Engineer: What surface does this minibinder cover on its target, a DUF4157 domain-containing protein from Chloroflexota?

The target sequence: MRDLRTWQAESLANLLAGGPVCQHAARYIIRNSVEIGFARQSTAARWTLGGKIELSSAFYSLETDPASPASLGSIVHEATHLEQGAALALTVAGEVGGWRVEYEARRELGRPIGDPHWGAVYTTPEIPTRGDLRQARREMLRITSYRYLIWLLPLQPNLVTRGVEAVQTILWRKSRA

The starting binder, 78 residues long: MSSKKFKDSPKYLKILVILFKELGELLKAEAKKIKEVIEYIEKGDDKQPMKKIEQTMEIVDLISEVLDKIDEQLKKIQ

Predicted complex (target, then binder):
């Protein structure tokens, strides 16, 4: 029988046993005392302004193998958004970063993502144009459809996303008090 | 007294008025398109409402461009 603390420790151990992308995410989570938990939601995972990672209880539970490439890939994805900060994370550019890191993490874990649309997002240039970002957004929508709200996000950081990051900074400080 | 900074401030404020008005119209258009997407979803259409989603994304891009212009004007006013 496994409790949440043990499940999280085993998941982090499996990331540390992975390649550089998985190890970076695990070290970030440990260094910043990021809580990993489960919450009811429609997407596979999310990050919070308070610095938490929440896996969807519709897909994952304490019975999920902590070595599962799917849950580990989701953890790496959301840890990437926490590291980006909300100003970038709430943009198409931020999602490209999360998708690229998850794609690479799945390779490191021996279960590469074979979907060609995911591969197309991965090949987005590191310094993308607005056209590159629009194309990546289209590829994401082909996988996720309208149910993933990427179509409501700006392409790049703006005054609004930077404002949300200011709120994130305050909430994250309070969560550690 | 030098008025170089203050002489230019009303010019940038007038531009901001125009940009905030443009932002307001784009937000209204965005809300209308999101409502249209919701209507497609509620009808249970088997085909994705991709044309409406593409129109929504174009408006999001325009909103971001107006926000960038607002940011540029704010930097000029300090």
């Amino acid at each position: 029988m496994r409790d949440l603390r043990t499940w999280q420790a085993e998941s982090l151990a499996n990331l540390l046993a992975g390649g550089p992308v998985c190890q970076h995410a695990a070290r970030y989570i440990i260094r910043n005392s990021v809580e990993i938990g489960f919450a009811r939601q429609s997407t596979a995972a999310r990050w919070t302004l308070g610095g938490k990672i929440e896996l969807s209880s519709a897909f994952y539970s304490l019975e999920t193998d902590p070595a599962s490439p799917a849950s580990l890939g989701s953890i790496v994805h959301e840890a990437t958004h926490l590291e980006q900060g909300a100003a970038l994370a709430l943009t198409v550019a931020g999602e490209v970063g999360g998708w690229r890191v998850e794609y690479e993490a799945r390779r490191e874990l021996g279960r590469p993502i074979g979907d060609p649309h995911w591969g197309a997002v991965y090949t987005t240039p590191e310094i993308p144009t607005r056209g590159d970002l629009r194309q990546a957004r289209r590829e994401m929508l082909r996988i996720t459809s309208y149910r993933y709200l990427i179509w409501l996000l700006p392409l790049q950081p703006n005054l609004v996303t930077r404002g949300v990051e200011a709120v994130q900074t305050i909430l994250w400080r309070k969560s550690r008090a | 007294m030098s008025s170089k900074k203050f002489k230019d401030s009303p010019k940038y404020l007038k531009i901001l008025v125009i940009l905030f008005k443009e932002l307001g119209e784009l937000l209204k258009a965005e809300a209308k398109k999101i409502k249209e997407v919701i209507e497609y979803i509620e009808k249970g259409d088997d085909k994705q409402p991709m044309k409406k989603i593409e129109q929504t994304m174009e408006i999001v891009d325009l909103i971001s461009e107006v926000l960038d212009k607002i940011d540029e004007q704010l930097k000029k006013i300090q």

Analyst: It covers helices and loops near the target's C-terminus, where aromatic and aliphatic side chains lie among several arginines. Every structure and outcome here is a computer prediction, with nothing measured.

Engineer: The first variant is D46K+L62E, at two positions in binder helix 2 with no lasting target contact. Does it leave affinity intact?

Analyst: Predicted affinity actually increases, and this becomes the working design. Neither new side chain engages the target, so the contacts don't explain the gain.

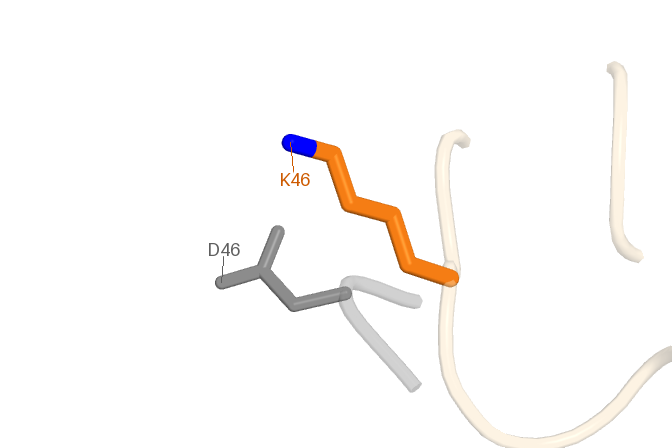
D46K, with no target residue near enough to draw; close-ups show old side chains in gray, new ones in orange and target residues in blue. In every panel, a dashed line is a polar contact in that particular model; the text counts only contacts that most of the models share.

Engineer: S64 in helix 2 only grazes the target's P154, Q156 and N158. Should S64Q bind worse than the working design?

Analyst: No, it should bind better, and it is kept. Q64 rests against the target's R130 and Q156 and hydrogen-bonds to the backbone of L155, Q156 and P157. Glutamine's longer side chain probably brings an amide to loop backbone that serine can hardly reach.

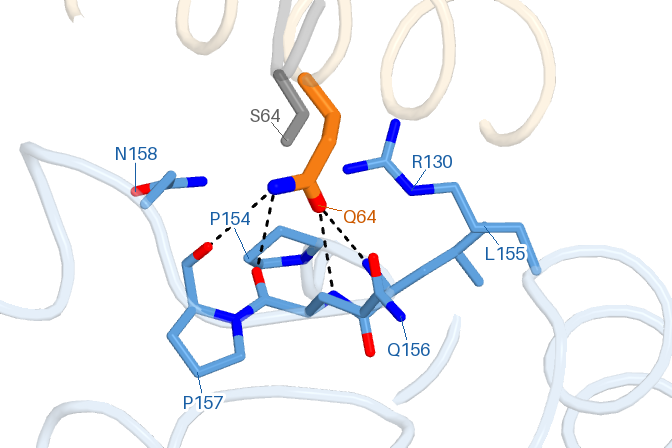
S64Q beside target R130 and the stretch from P154 to N158.

Engineer: In helix 1, I34 sits against the target's L152, while E65 in helix 2 brushes target R130. Is binding stronger or weaker with I34L+E65Y?

Analyst: Weaker in the prediction, so the pair is dropped. L34 shifts to the target's W151, and Y65 finds no stable partner. Altered packing or the loss of an acid near arginine could be responsible.

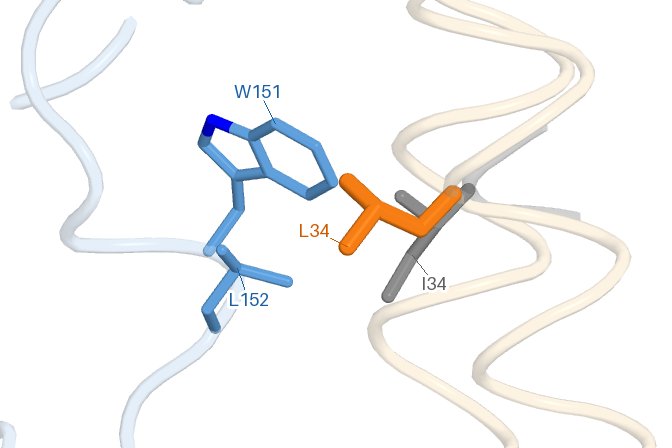
I34L with target W151 and L152.

Engineer: D8 in helix 1 has no regular contact with the target. Is D8N predicted to strengthen or weaken binding?

Analyst: Neither; predicted binding stays about the same. N8 also stays off the target, suggesting this charge matters little. The working design keeps D8.

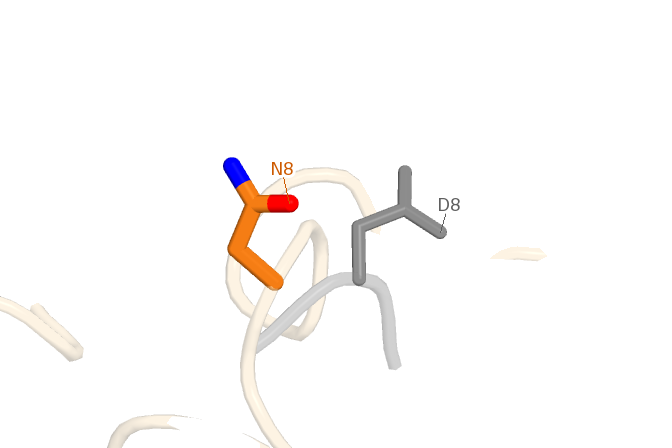
D8N, with no target residue close enough to show.

Engineer: L67 in helix 2 lies against the target's N158 and V160. Summarise the consequence of L67K.

Analyst: Greatly reduced predicted binding, so leucine stays. K67 still meets N158 but loses V160. A charged side chain is probably a poor replacement for leucine against that nonpolar valine.

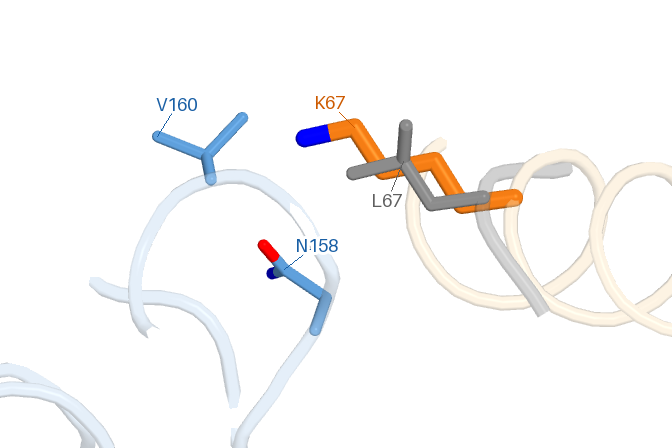
L67K with target N158 and V160.

Engineer: V60 in helix 2 touches the target's L152, and the binder's Q64 holds the target's loop backbone and meets R130 and Q156. What's the likely effect of V60W+Q64L?

Analyst: Likely a large loss in binding, and the variant is rejected. No reliable arrangement of the complex emerges, so the new contacts are unknown. Leucine cannot make glutamine's side-chain hydrogen bonds, and tryptophan may be too bulky, but the two effects can't be separated.

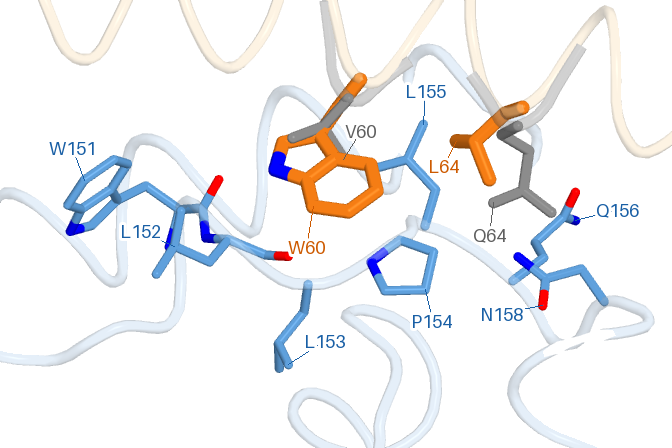
V60W+Q64L with target W151 through Q156, and N158.

Engineer: D61 in helix 2 forms salt bridges with the target's R134 and R137 and touches L155, while binder I34 meets target L152. Does I34V+D61Y leave affinity intact?

Analyst: No, predicted affinity drops sharply, and neither substitution is kept. V34 moves to target W151, and Y61 lies against target R130 and L155. The binder's E58 picks up a salt bridge to R134, while its Q64 loses R130. Removing aspartate's charge pairing is a plausible cause, though position 34 changes too.

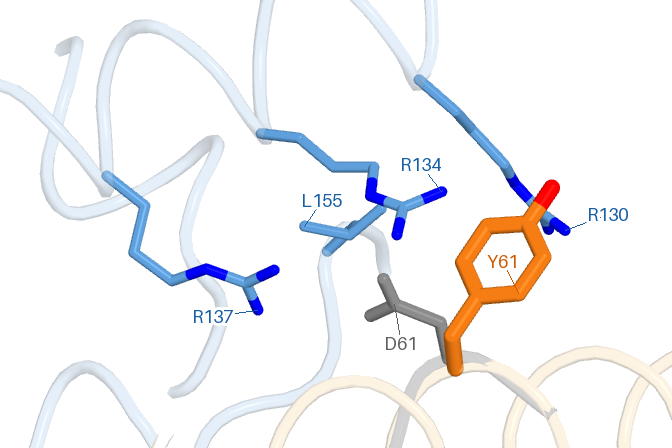
D61Y among target R130, R134, R137 and L155.

Engineer: D61N+L67Q replaces that same arginine-binding aspartate and the leucine against target N158 and V160. Should it bind worse than the working design?

Analyst: Yes, it should bind far worse, so it is set aside. The binder can't be placed on the target with confidence. The amides roughly preserve size, which suggests that charge at 61, nonpolar character at 67, or both are needed.

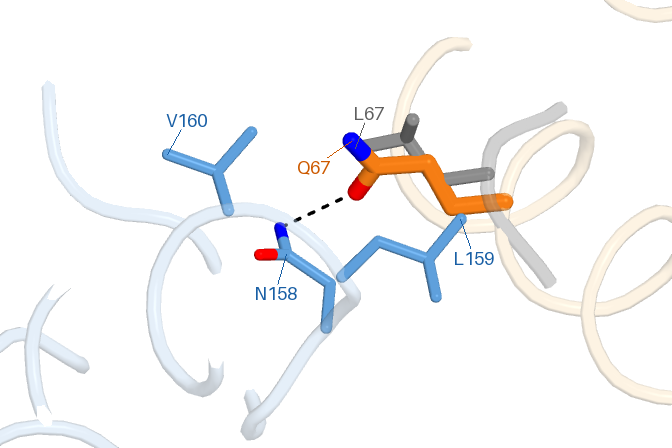
L67Q with target N158, L159 and V160.

Engineer: Neither I18 in helix 1 nor P49 in helix 2 keeps in contact with the target. Pick the word for I18E+P49A: stronger or weaker?

Analyst: Stronger, as modelled, and both join the working design. E18 and A49 also stay off the target, so contacts offer no explanation. Replacing proline might steady helix 2, but neither substitution is tried alone.

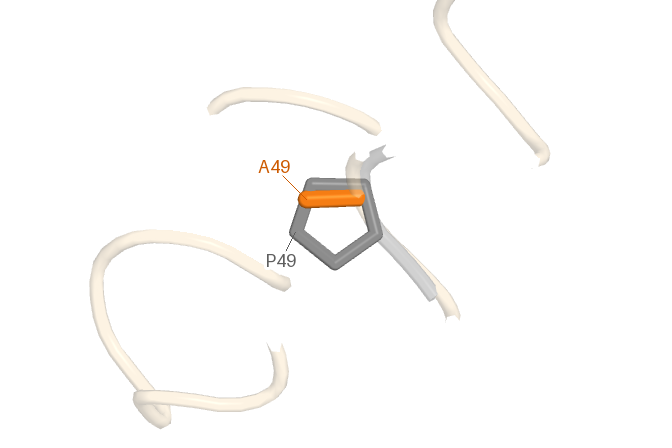
P49A, with no target residue within drawing distance.

Engineer: K4 in helix 1 has no steady partner on the target, and D71 in helix 2 forms a salt bridge with target R162. Is K4P+D71E predicted to strengthen or weaken binding?

Analyst: Neither; it is predicted to be about equal, and the working design stands. E71 keeps the bridge and touches target L159, which the binder's I70 stops touching. Either acid seems able to reach the arginine.

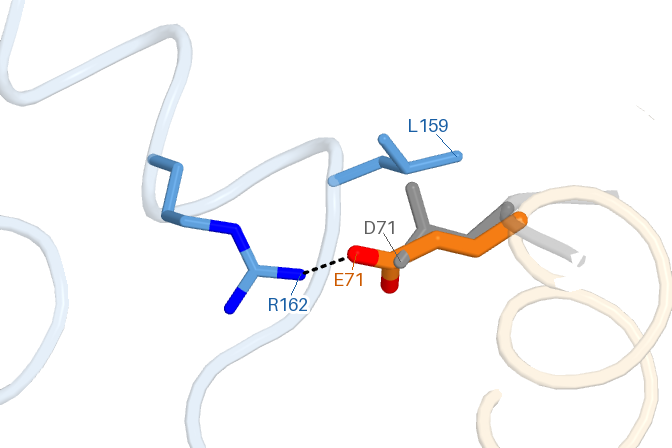
D71E with target L159 and R162.

Engineer: D68 in helix 2 makes a salt bridge to the target's R130. How would you sum up D68N?

Analyst: Reduced binding is expected, so D68 stays. N68 merely brushes target N158. The binder's Q64 also shifts, gaining contact and a hydrogen bond with N158 but losing R130 and its backbone bonds to L155 and Q156. The charge probably both holds the arginine and helps keep Q64 in position.

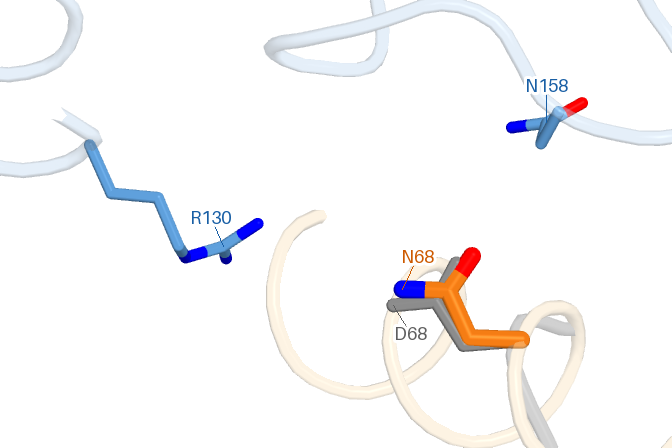
D68N with target R130 and N158.

Engineer: V60F+D71S changes the valine against target L152 and the acid paired with target R162. What's the likely effect?

Analyst: A large predicted loss, and the pair is discarded. F60 touches the target's L152, L153 and P154, while S71 loses the salt bridge and only skims L159. The missing charge, crowding by the ring, or both may outweigh the extra contact.

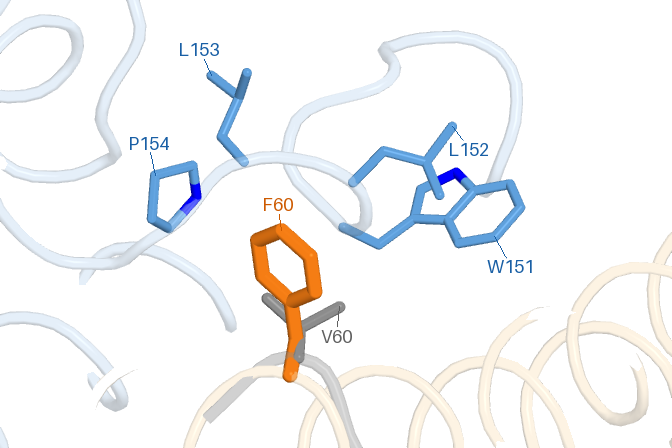
V60F beside target W151, L152, L153 and P154.

Engineer: S3 in helix 1 makes no sustained target contact, and binder D71 pairs with target R162. Does affinity hold with S3E+D71E?

Analyst: Yes, computed affinity is about unchanged, and the variant isn't adopted. E71 again bridges to R162 and meets target L159, consistent with charge mattering more than length here.

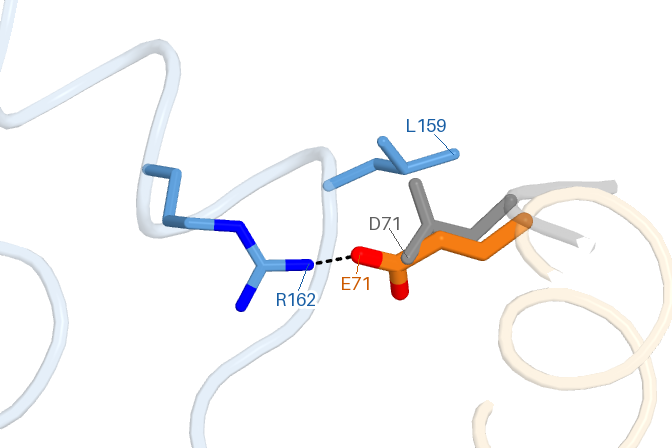
D71E next to the target's L159 and R162.

Engineer: In helix 1, I34 contacts the target's L152 and V37 contacts its W151. Should I34V+V37F bind worse than the working design?

Analyst: No, it should bind about the same, so nothing is carried forward. V34 meets W151, and F37 reaches both W151 and target Y146. The larger residue may offset the smaller, or both may be tolerated. Since I34V is accommodated here, D61Y looks the likelier cause of the loss with I34V+D61Y.

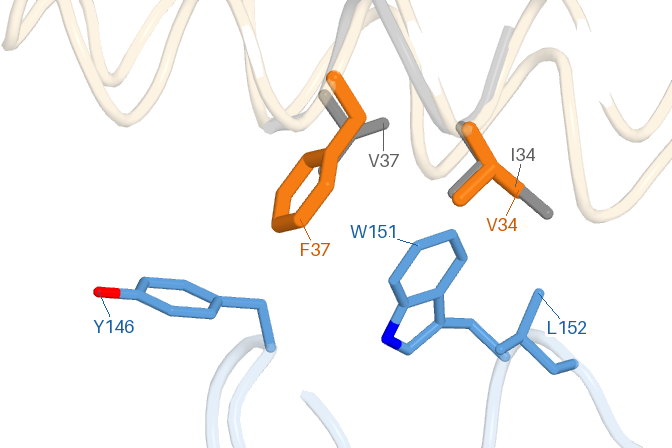
I34V+V37F with target Y146, W151 and L152.

Engineer: K5N+D71E changes a helix 1 lysine with no consistent target contact, along with the aspartate facing target R162. Does the prediction strengthen or weaken?

Analyst: Neither; predicted binding is about level, and the working design is retained. E71 preserves the salt bridge and gains target L159 as binder I70 loses it, perhaps an even trade.

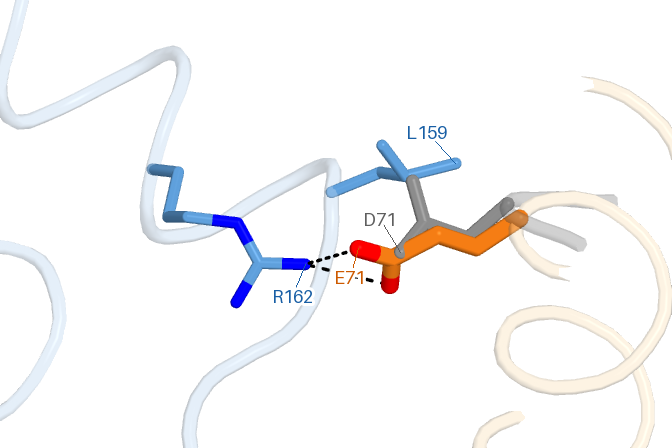
D71E alongside target L159 and R162.

Engineer: In helix 2 of the working design, E54 grazes target R138, and D61 bridges to target R137 and touches L155. Stronger or weaker for E54R+D61N?

Analyst: Much weaker by prediction, so it is dropped. R54 has no steady target contact, N61 only skims the target's R134, R137 and L155, and binder Q64 loses its backbone bond to L155. Removing two acids and adding a positive charge probably suits this arginine-rich surface badly.

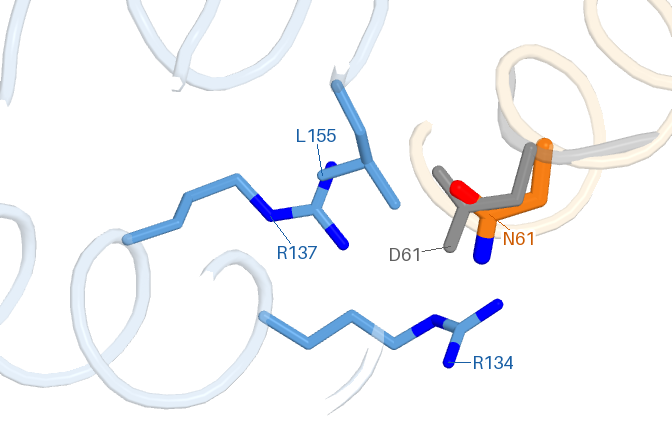
D61N with target R134, R137 and L155.

Engineer: Which design comes out best overall?

Analyst: The one carrying D46K+L62E, S64Q and I18E+P49A. It is predicted to bind far better than the start, with a confidently modelled interface.

Its sequence: MSSKKFKDSPKYLKILVELFKELGELLKAEAKKIKEVIEYIEKGDKKQAMKKIEQTMEIVDEIQEVLDKIDEQLKKIQ

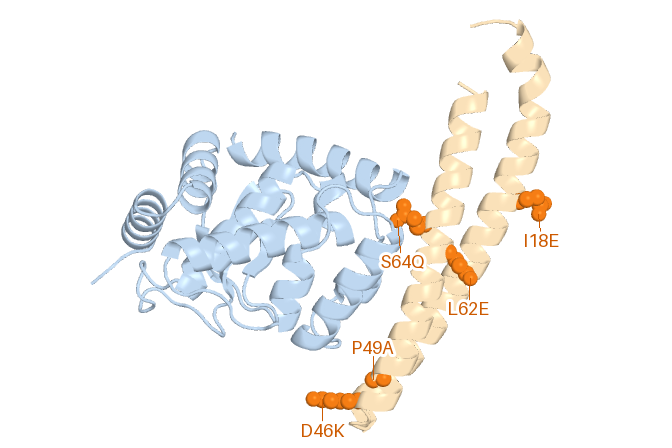
The final complex, with the target pale blue, the binder pale orange and side chains that differ from the start as orange spheres.

Engineer: So what does this target want from a binder?

Analyst: The predictions favor nonpolar packing accompanied by acids facing the target's arginines. The binder's I34, V37, I41, I53, T56, M57 and V60 cover the target patch formed by L141, Y146, W151 and L152, though only 34, 37 and 60 are varied. Binder L67 and I70 cover target N158 to V160, and leucine at 67 is strongly favored over lysine.

They also favor acids at binder positions 61, 68 and 71, paired with target R137, R130 and R162 respectively. The evidence is cleanest at 68, since the other two lose their charge only in double substitutions. Either aspartate or glutamate serves at 71. At 64, glutamine is favored, apparently because it reaches the target's loop backbone.

The predictions argue against neutralising those acids or making 67 polar and, less certainly, against large aromatics at 60. Positions outside the interface can also improve predicted binding, while added contacts alone don't guarantee a gain.